# Reading mutations in a minibinder against PTS glucose transporter subunit IIA

A histidine that relays phosphate during sugar uptake distinguishes our target, the glucose transporter subunit IIA of the Clostridium phosphotransferase system (PTS). All structures and binding effects described here are computed, not measured.

Target sequence: MFNFLKKKKEEPKVIENKDTLIYSVANGTFIGMENVEDEMFSQKILGDGYAVMPEDRDVYSPVRGTVKSIFPTKHALCIVSDQGDEIILHMGIDTVSLNGVPFNILVSEGQTIEASTKVAEIDLNYLKENNINSSLIVVFSNVDSISEIIYSKTGSLKATEIVGQVVHNYAHEEIIVDK

Starting binder: QDDSEEEKRELKELMKELWREYEELKYDFKPGPDDPDNRELFREFKEDFIEAFRELREELLELARR

Computed backbone of the complex, before any changes:
């Protein structure tokens, strides 16, 4: 009897051949994921992405989407993009142990966000005084749906500008027809 | 195909749980700059988690290629 109850499947959302635009989360310097000074990130164990070494306190959303969750220690956010990407925005390296002290979260779970949405402020002086790497790390953890990530801008970044895009597997295979 | 999608979902949930445990354990090991024994223990711990994550990630990618 129970084996006969079908699990409800969420049908795949038909997404027109639209890649996810990636925006800079801060004013600062682009760091390729492979150059982040933490092996969990640099080996892309959690997924591919990029980082920014911030020059000021303001942290913005990396994508258009929705805040899924905020870590209790406030060093990281989980975001779902409009295209269904699962993003971790991790502020600094080894910052979970700071118990939220240098982080001021400005958004709530369930909030819709876009490139111009300021999601957090960080106390860079606190991080510097404690010899903590302040890199803002953007991880796309939906590894099974990503074909590649392409960056159109590196080097010096301005917050909220486009820096690249996520190209999806299903955009390659399921769609399309164009003219 | 339904079985493959369910397996991928379960594996993603396992990876999320493992990462959550890793972050909690990192919090408990609070690295001290002048404590070499704690630093070495933390490094060994991190290596074990990285290997576990790599194995799960490779399994997820293998499922996605089917």
């Amino acid at each position: 009897m129970f084996n006969f109850l079908k699990k409800k499947k969420e049908e795949p959302k038909v997404i027109e051949n639209k890649d996810t635009l990636i925006y800079s989360v801060a004013n600062g310097t682009f760091i390729g994921m492979e150059n982040v000074e933490d092996e969990m990130f640099s080996q892309k164990i959690l997924g591919d992405g990029y980082a920014v070494m911030p020059e000021d306190r303001d942290v913005y959303s990396p994508v258009r989407g929705t805040v899924k969750s905020i870590f209790p220690t406030k060093h990281a956010l989980c975001i779902v993009s409009d295209q269904g990407d699962e993003i971790i925005l991790h502020m600094g390296i080894d910052t979970v142990s700071l118990n939220g002290v240098p982080f001021n979260i400005l958004v709530s779970e369930g909030q819709t966000i876009e490139a111009s949405t300021k999601v957090a402020e960080i106390d860079l002086n606190y991080l510097k005084e404690n010899n903590i790497n302040s890199s803002l790390i953007v991880v796309f953890s939906n590894v099974d749906s990503i074909s590649e990530i392409i960056y159109s801008k590196t080097g010096s970044l301005k917050a909220t500008e486009i820096v690249g895009q996520v190209v999806h597997n299903y955009a390659h295979e399921e769609i399309i027809v164009d003219k | 195909q339904d079985d493959s999608e369910e397996e991928k979902r379960e594996l993603k949930e396992l990876m999320k749980e493992l990462w959550r445990e890793y972050e909690e354990l990192k919090y408990d090991f609070k690295p001290g700059p002048d404590d070499p024994d704690n630093r070495e223990l933390f490094r060994e711990f991190k290596e074990d988690f990285i290997e576990a994550f790599r194995e799960l990630r490779e399994e997820l990618l293998e499922l996605a290629r089917r």

This 66-residue minibinder begins without a reliable predicted pose. Each step mutates the template, meaning the best binder so far.

## Step 1: E23K/F53Y

Problem: What do a charge reversal in helix 1 and an added hydroxyl in helix 2 do?

Solution: The modelled interaction gets weaker. Neither version docks convincingly, so contacts cannot explain why.

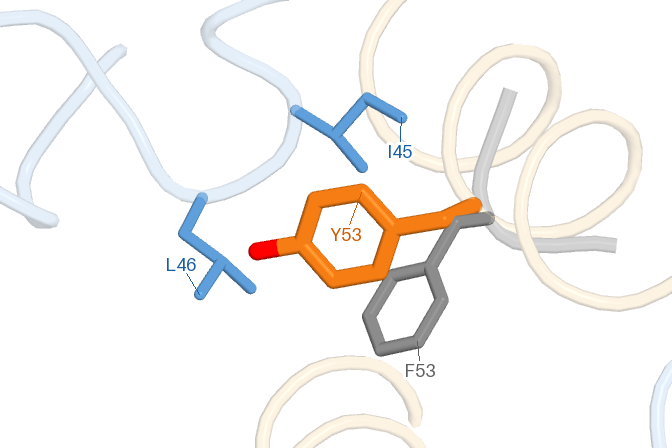
F53Y in an overlay near target Ile45 and Leu46, with old side chains gray, new ones orange and target residues blue. Throughout, dashed lines are the polar contacts of just the one model drawn; only those that persist from model to model count as bonds in the text.

## Step 2: K26E/R57S

Problem: What if each helix gives up a positive charge?

Solution: Predicted binding weakens. The pose remains uncertain, leaving the cause unknown.

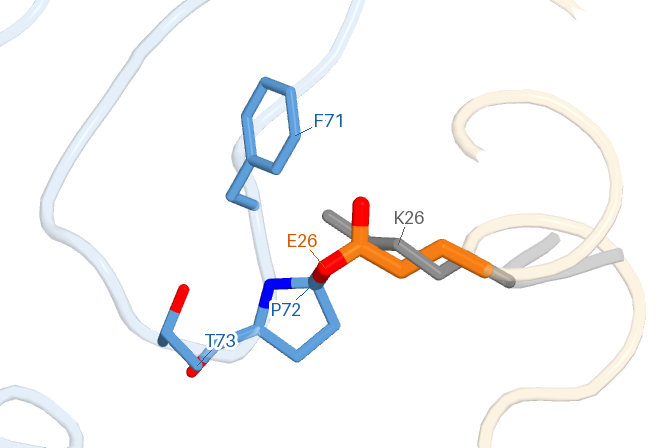
K26E in an overlay near target Phe71, Pro72 and Thr73.

## Step 3: E23S/I50V

Problem: How does the binder fare with a smaller side chain on each helix?

Solution: Its modelled interaction weakens, again with no dependable pose to interpret. The starting binder remains the template.

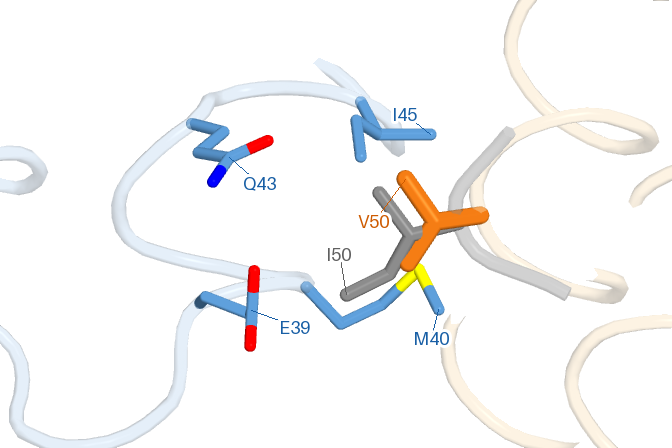
I50V near target Glu39, Met40, Gln43 and Ile45.

## Step 4: K16L

Problem: What happens when leucine replaces this helix 1 lysine?

Solution: The modelled interaction becomes far stronger. A credible pose appears, with binder Leu16 against target Cys78. This strand surface probably suits a hydrophobic side chain better than a charge that is costly to bury. K16L enters the template.

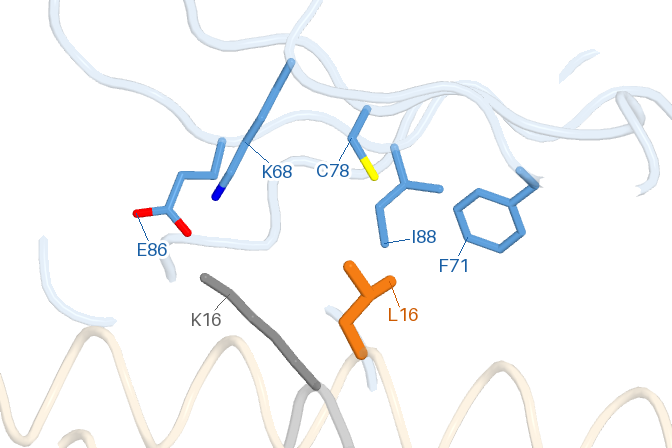
K16L near target Lys68, Phe71, Cys78, Glu86 and Ile88.

## Step 5: L60Q

Problem: How does a polar amide do at this helix 2 position?

Solution: Predicted binding gets weaker. Binder Leu60 rests on target Val143 and Asp144, while glutamine keeps only Asp144. Losing the hydrophobic contact is the likely cost, and leucine stays.

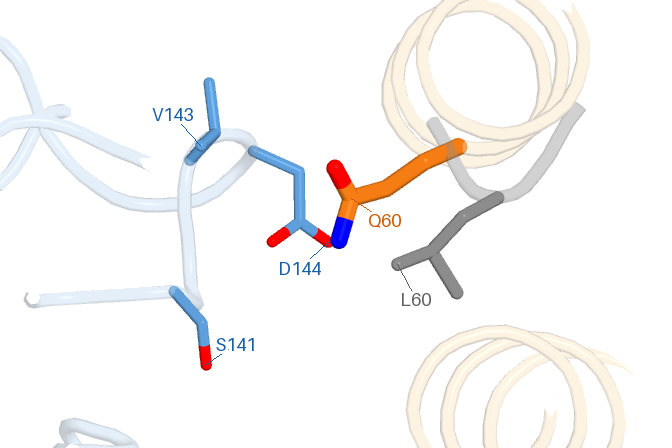
L60Q near target Ser141, Val143 and Asp144.

## Step 6: E13Q/Y22R

Problem: What follows when helix 1 loses an acid and trades a ring for arginine?

Solution: The modelled interaction weakens sharply, and the pose becomes unreliable. In the template, Glu13 grazes target Lys68 and Tyr22 lies against target Met40. Lost ring packing is a plausible cause, but the mutations cannot be separated. Both are discarded.

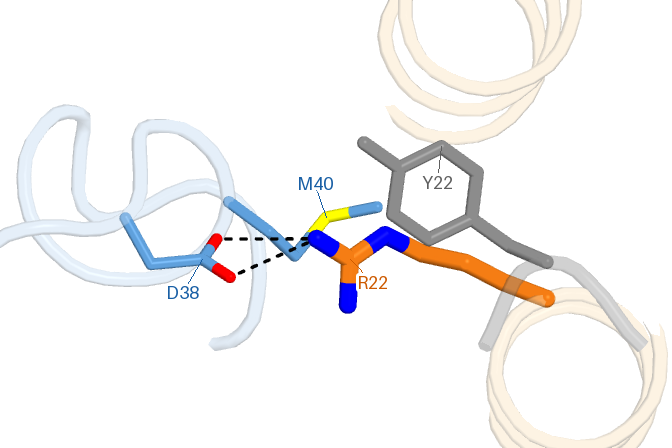
Y22R near target Asp38 and Met40.

## Step 7: M15R/F53L

Problem: What comes of arginine in helix 1 together with leucine in helix 2?

Solution: A stronger modelled interaction results. Binder Met15 only brushes target Ile45, whereas Arg15 hydrogen-bonds to the backbone of target Ile45 and Leu46. Binder Leu53 retains phenylalanine's contacts with target Met40 and Ile45, though here not Leu46. Arginine's donors may suit the loop's carbonyls, but the credit belongs to the pair, which joins the template.

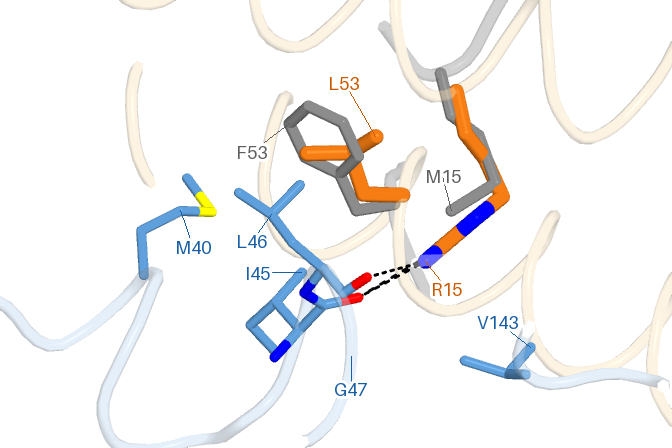
M15R/F53L near target Met40, Ile45, Leu46, Gly47 and Val143.

## Step 8: K12R

Problem: Does it matter which positive side chain occupies this helix 1 position?

Solution: Arginine strengthens the modelled interaction. Both residues form salt bridges with target Glu86 and Asp144, and arginine also touches target Asn142. Its broad guanidinium group may span the acids better. Elsewhere, binder Lys8 gains target Asp144 and binder Glu23 gains target Phe71, although binder Lys26 loses its bridge to target Asp38 and binder Glu13 approaches the like-charged target Glu86. K12R is kept.

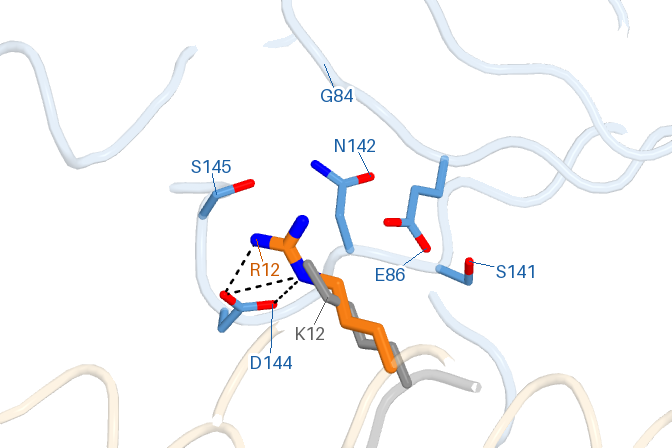
K12R near target Glu86, Asn142 and Asp144.

## Step 9: R12I

Problem: What does a branched hydrocarbon do in the same place?

Solution: Predicted binding becomes much weaker. Isoleucine touches target Glu86 and Asn142 but cannot form salt bridges, probably leaving the acids without a partner.

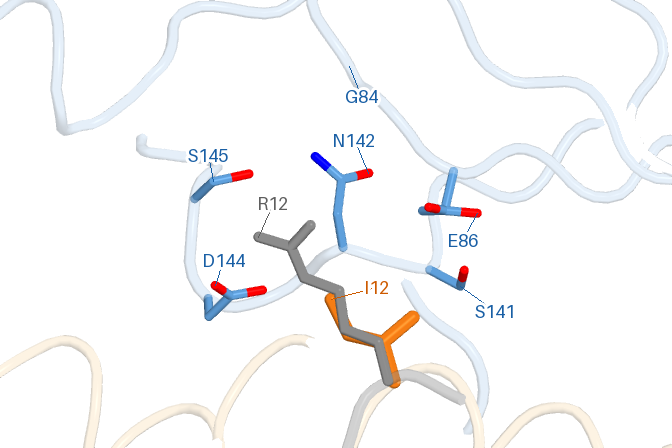
R12I near target Glu86, Asn142 and Asp144.

## Step 10: R12Y

Problem: And what about a ring bearing a hydroxyl?

Solution: The modelled interaction weakens. Tyrosine hydrogen-bonds to target Glu86 and Ser141, but the salt bridges disappear, as does binder Arg15's bond to target Leu46. Hydrogen bonding seems only a partial substitute for charge. Arg12 stays.

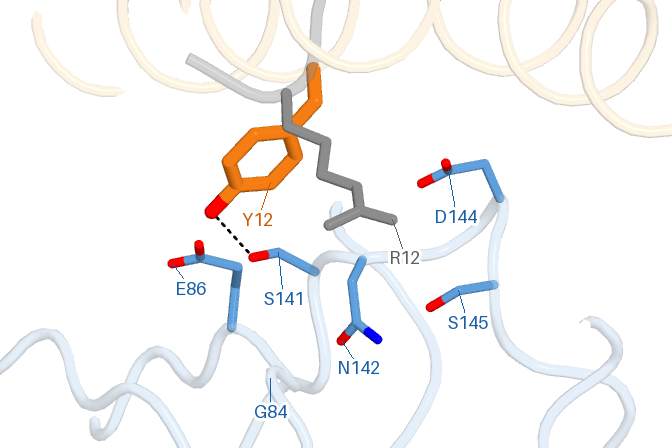
R12Y near target Glu86, Ser141 and Asp144.

## Step 11: K46H/L53W

Problem: How does helix 2 respond to two new rings?

Solution: The modelled interaction gets far weaker. At binder position 46, a salt bridge to target Asp38 gives way to a hydrogen bond with target Glu39. Binder Trp53 bonds to the backbone of target Ile45 but loses target Met40. Lost charge, excess bulk or both may be responsible, and neither mutation is kept.

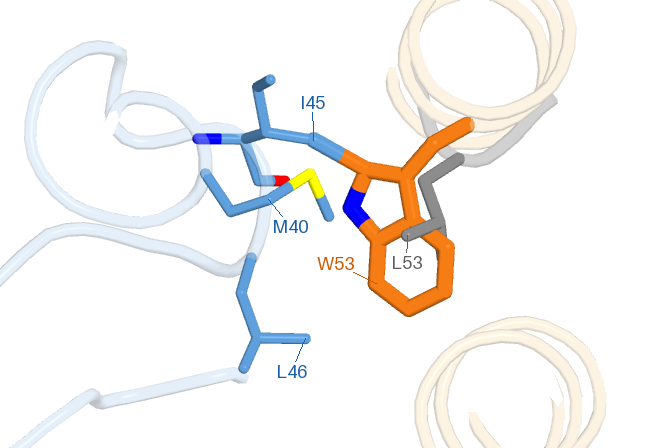
L53W near target Met40, Ile45 and Leu46.

## Step 12: W19F/Y27R

Problem: What if one helix 1 ring shrinks and another becomes arginine?

Solution: Predicted binding strengthens. Binder Phe19 keeps tryptophan's contacts with target Leu46, Phe71, Ile88 and His90, and adds Met40 and Phe41. Binder Arg27 still lies on target Thr73 and Val96, here without tyrosine's hydrogen bond to Asn99. The smaller ring may settle better into the hydrophobic patch, though it is not tested alone. Both mutations carry forward.

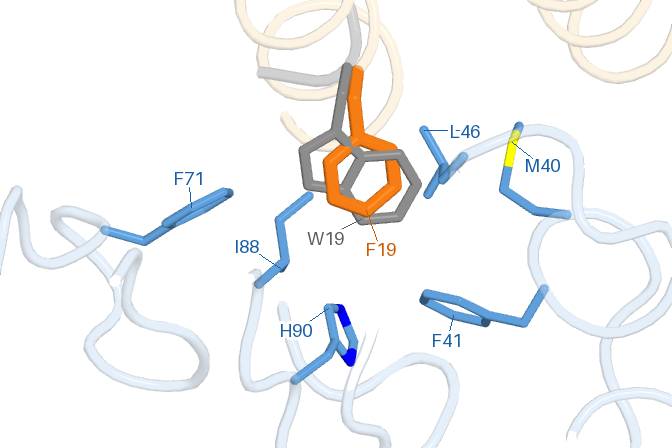
W19F near target Met40, Phe41, Leu46, Phe71, Ile88 and His90.

## Step 13: D2T

Problem: What does removing an acid from the binder's N-terminal loop do?

Solution: The modelled interaction is essentially unchanged. Neither residue steadily touches the target, and contact shifts elsewhere have little net effect. The template keeps Asp2.

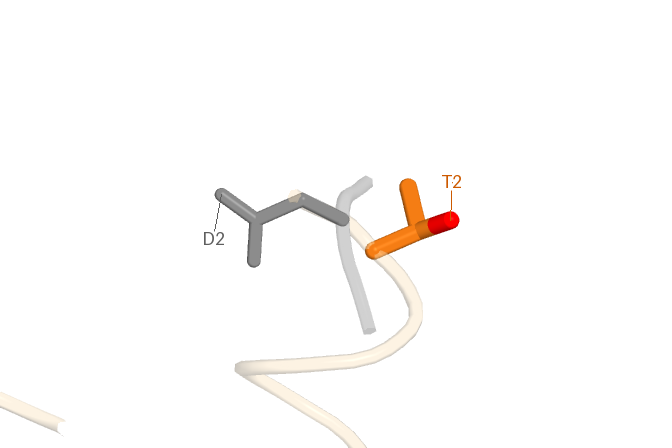
D2T, with no target residue near enough to draw.

## Step 14: R12Y/R15Y

Problem: What happens if these helix 1 arginines both become tyrosine?

Solution: Predicted binding weakens greatly, and no trustworthy pose remains. The mutations remove the template's bridges to target Glu86 and Asp144 and its arginine bonds to the backbone of target Ile45 and Leu46. R12Y alone costs less in step 10, on an earlier template, suggesting that R15Y adds harm. Both arginines stay.

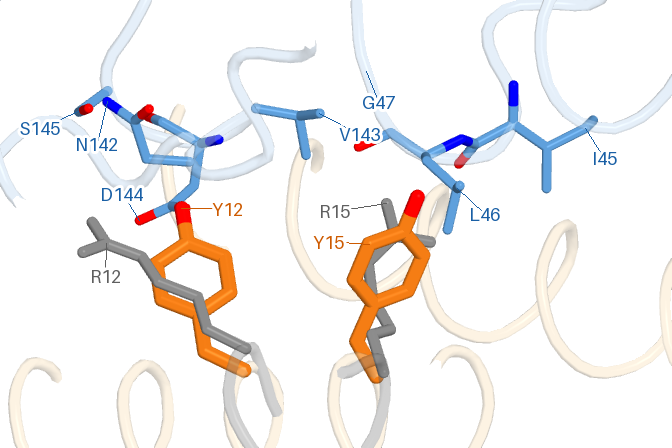
R12Y/R15Y in an overlay near target Ile45, Leu46, Asn142 and Asp144.

## Step 15: K26R

Problem: How do lysine and arginine compare farther along helix 1?

Solution: The modelled interaction holds about level. Either residue forms a salt bridge with target Asp94 and lies against target Val96, so either cation seems adequate. Lys26 remains.

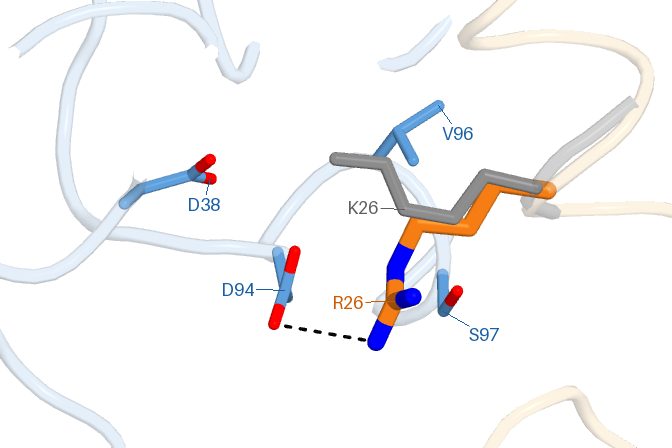
K26R near target Asp38, Asp94, Val96 and Ser97.

## Step 16: R15Y/L61I

Problem: What results from tyrosine in helix 1 alongside a leucine isomer in helix 2?

Solution: A much weaker modelled interaction results, with no dependable pose. The template's Arg15 bonds to the target backbone, and its Leu61 touches target Val143. Both variants containing Tyr15 lose their pose, which casts suspicion on it without clearing L61I. The pair is dropped.

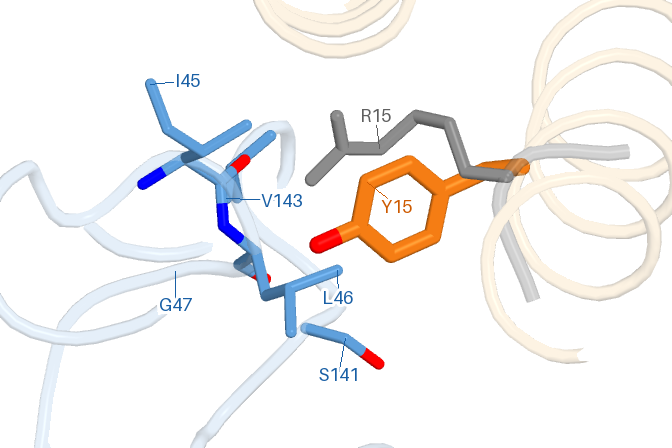
R15Y in an overlay near target Ile45, Leu46 and Gly47.

## Step 17: P31N/R57A

Problem: What if helix 1 loses a proline and helix 2 an arginine?

Solution: The modelled interaction gets stronger. Binder Asn31 skims target Ser97 and Asn99, where proline has no steady contact. Binder Ala57 gives up arginine's contact with target Ile45 and just grazes target Val143. These light contacts explain little, but binder Lys30 gains a salt bridge to target Asp94, while binder Lys46 loses its bridge to target Asp38. Removing proline may let the end of helix 1 adjust, though neither mutation is isolated. Both are kept.

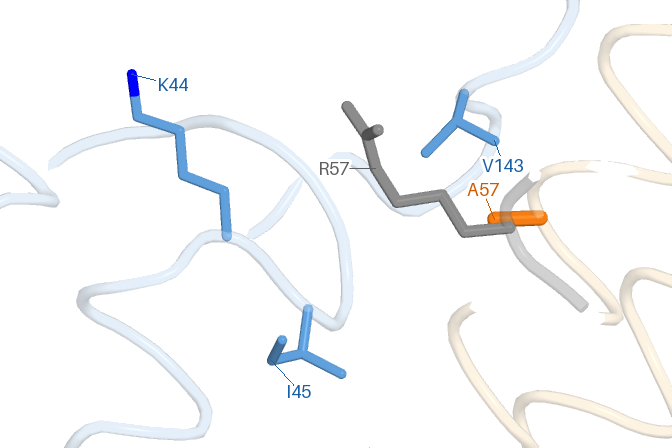
R57A near target Lys44, Ile45 and Val143.

## The resulting binder

The best design combines K12R/M15R/K16L/W19F/Y27R/P31N/F53L/R57A. Its modelled interaction is far stronger than the starting binder's, and its interface is confidently predicted.

Final binder: QDDSEEEKRELRELRLELFREYEELKRDFKNGPDDPDNRELFREFKEDFIEALRELAEELLELARR

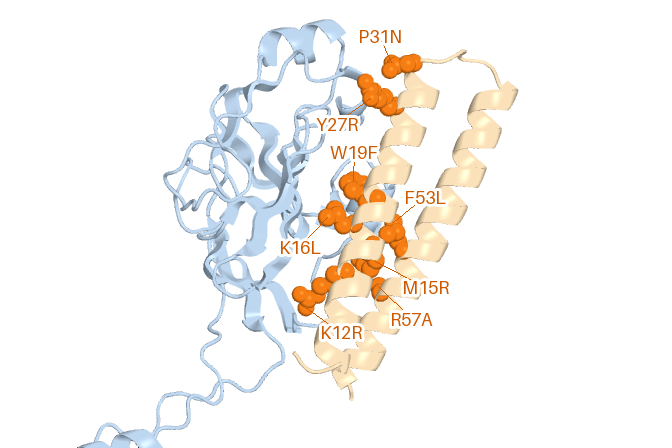
The final complex, with the target pale blue, the binder pale orange and side chains that differ from the start as orange spheres.

## What this target wants

The predictions favor a hydrophobic center on helix 1. Binder Leu16, the clearest single gain, covers target Cys78 and Ile88. Binder Phe19 sits among target Phe41, Leu46, Phe71, Ile88 and His90, and binder Tyr22 rests on target Met40. On helix 2, they favor aliphatic side chains: Ile50 and Leu53 against target Met40 and Ile45, and Leu60 against target Val143.

Around this center, the predictions favor positive side chains. Binder Arg12 pairs with target Glu86 and Asp144, while binder Arg15 bonds to the backbone of target Ile45 and Leu46. Lysine or arginine at binder position 26 meets target Asp94, as does binder Lys30, and binder Lys46 pairs with target Glu39.

The predictions argue against an uncharged residue at binder position 12, lysine at 16 and glutamine at 60. Tyrosine at 15, arginine at 22, histidine at 46 and tryptophan at 53 also look unfavorable, though the evidence against them comes only from paired mutations.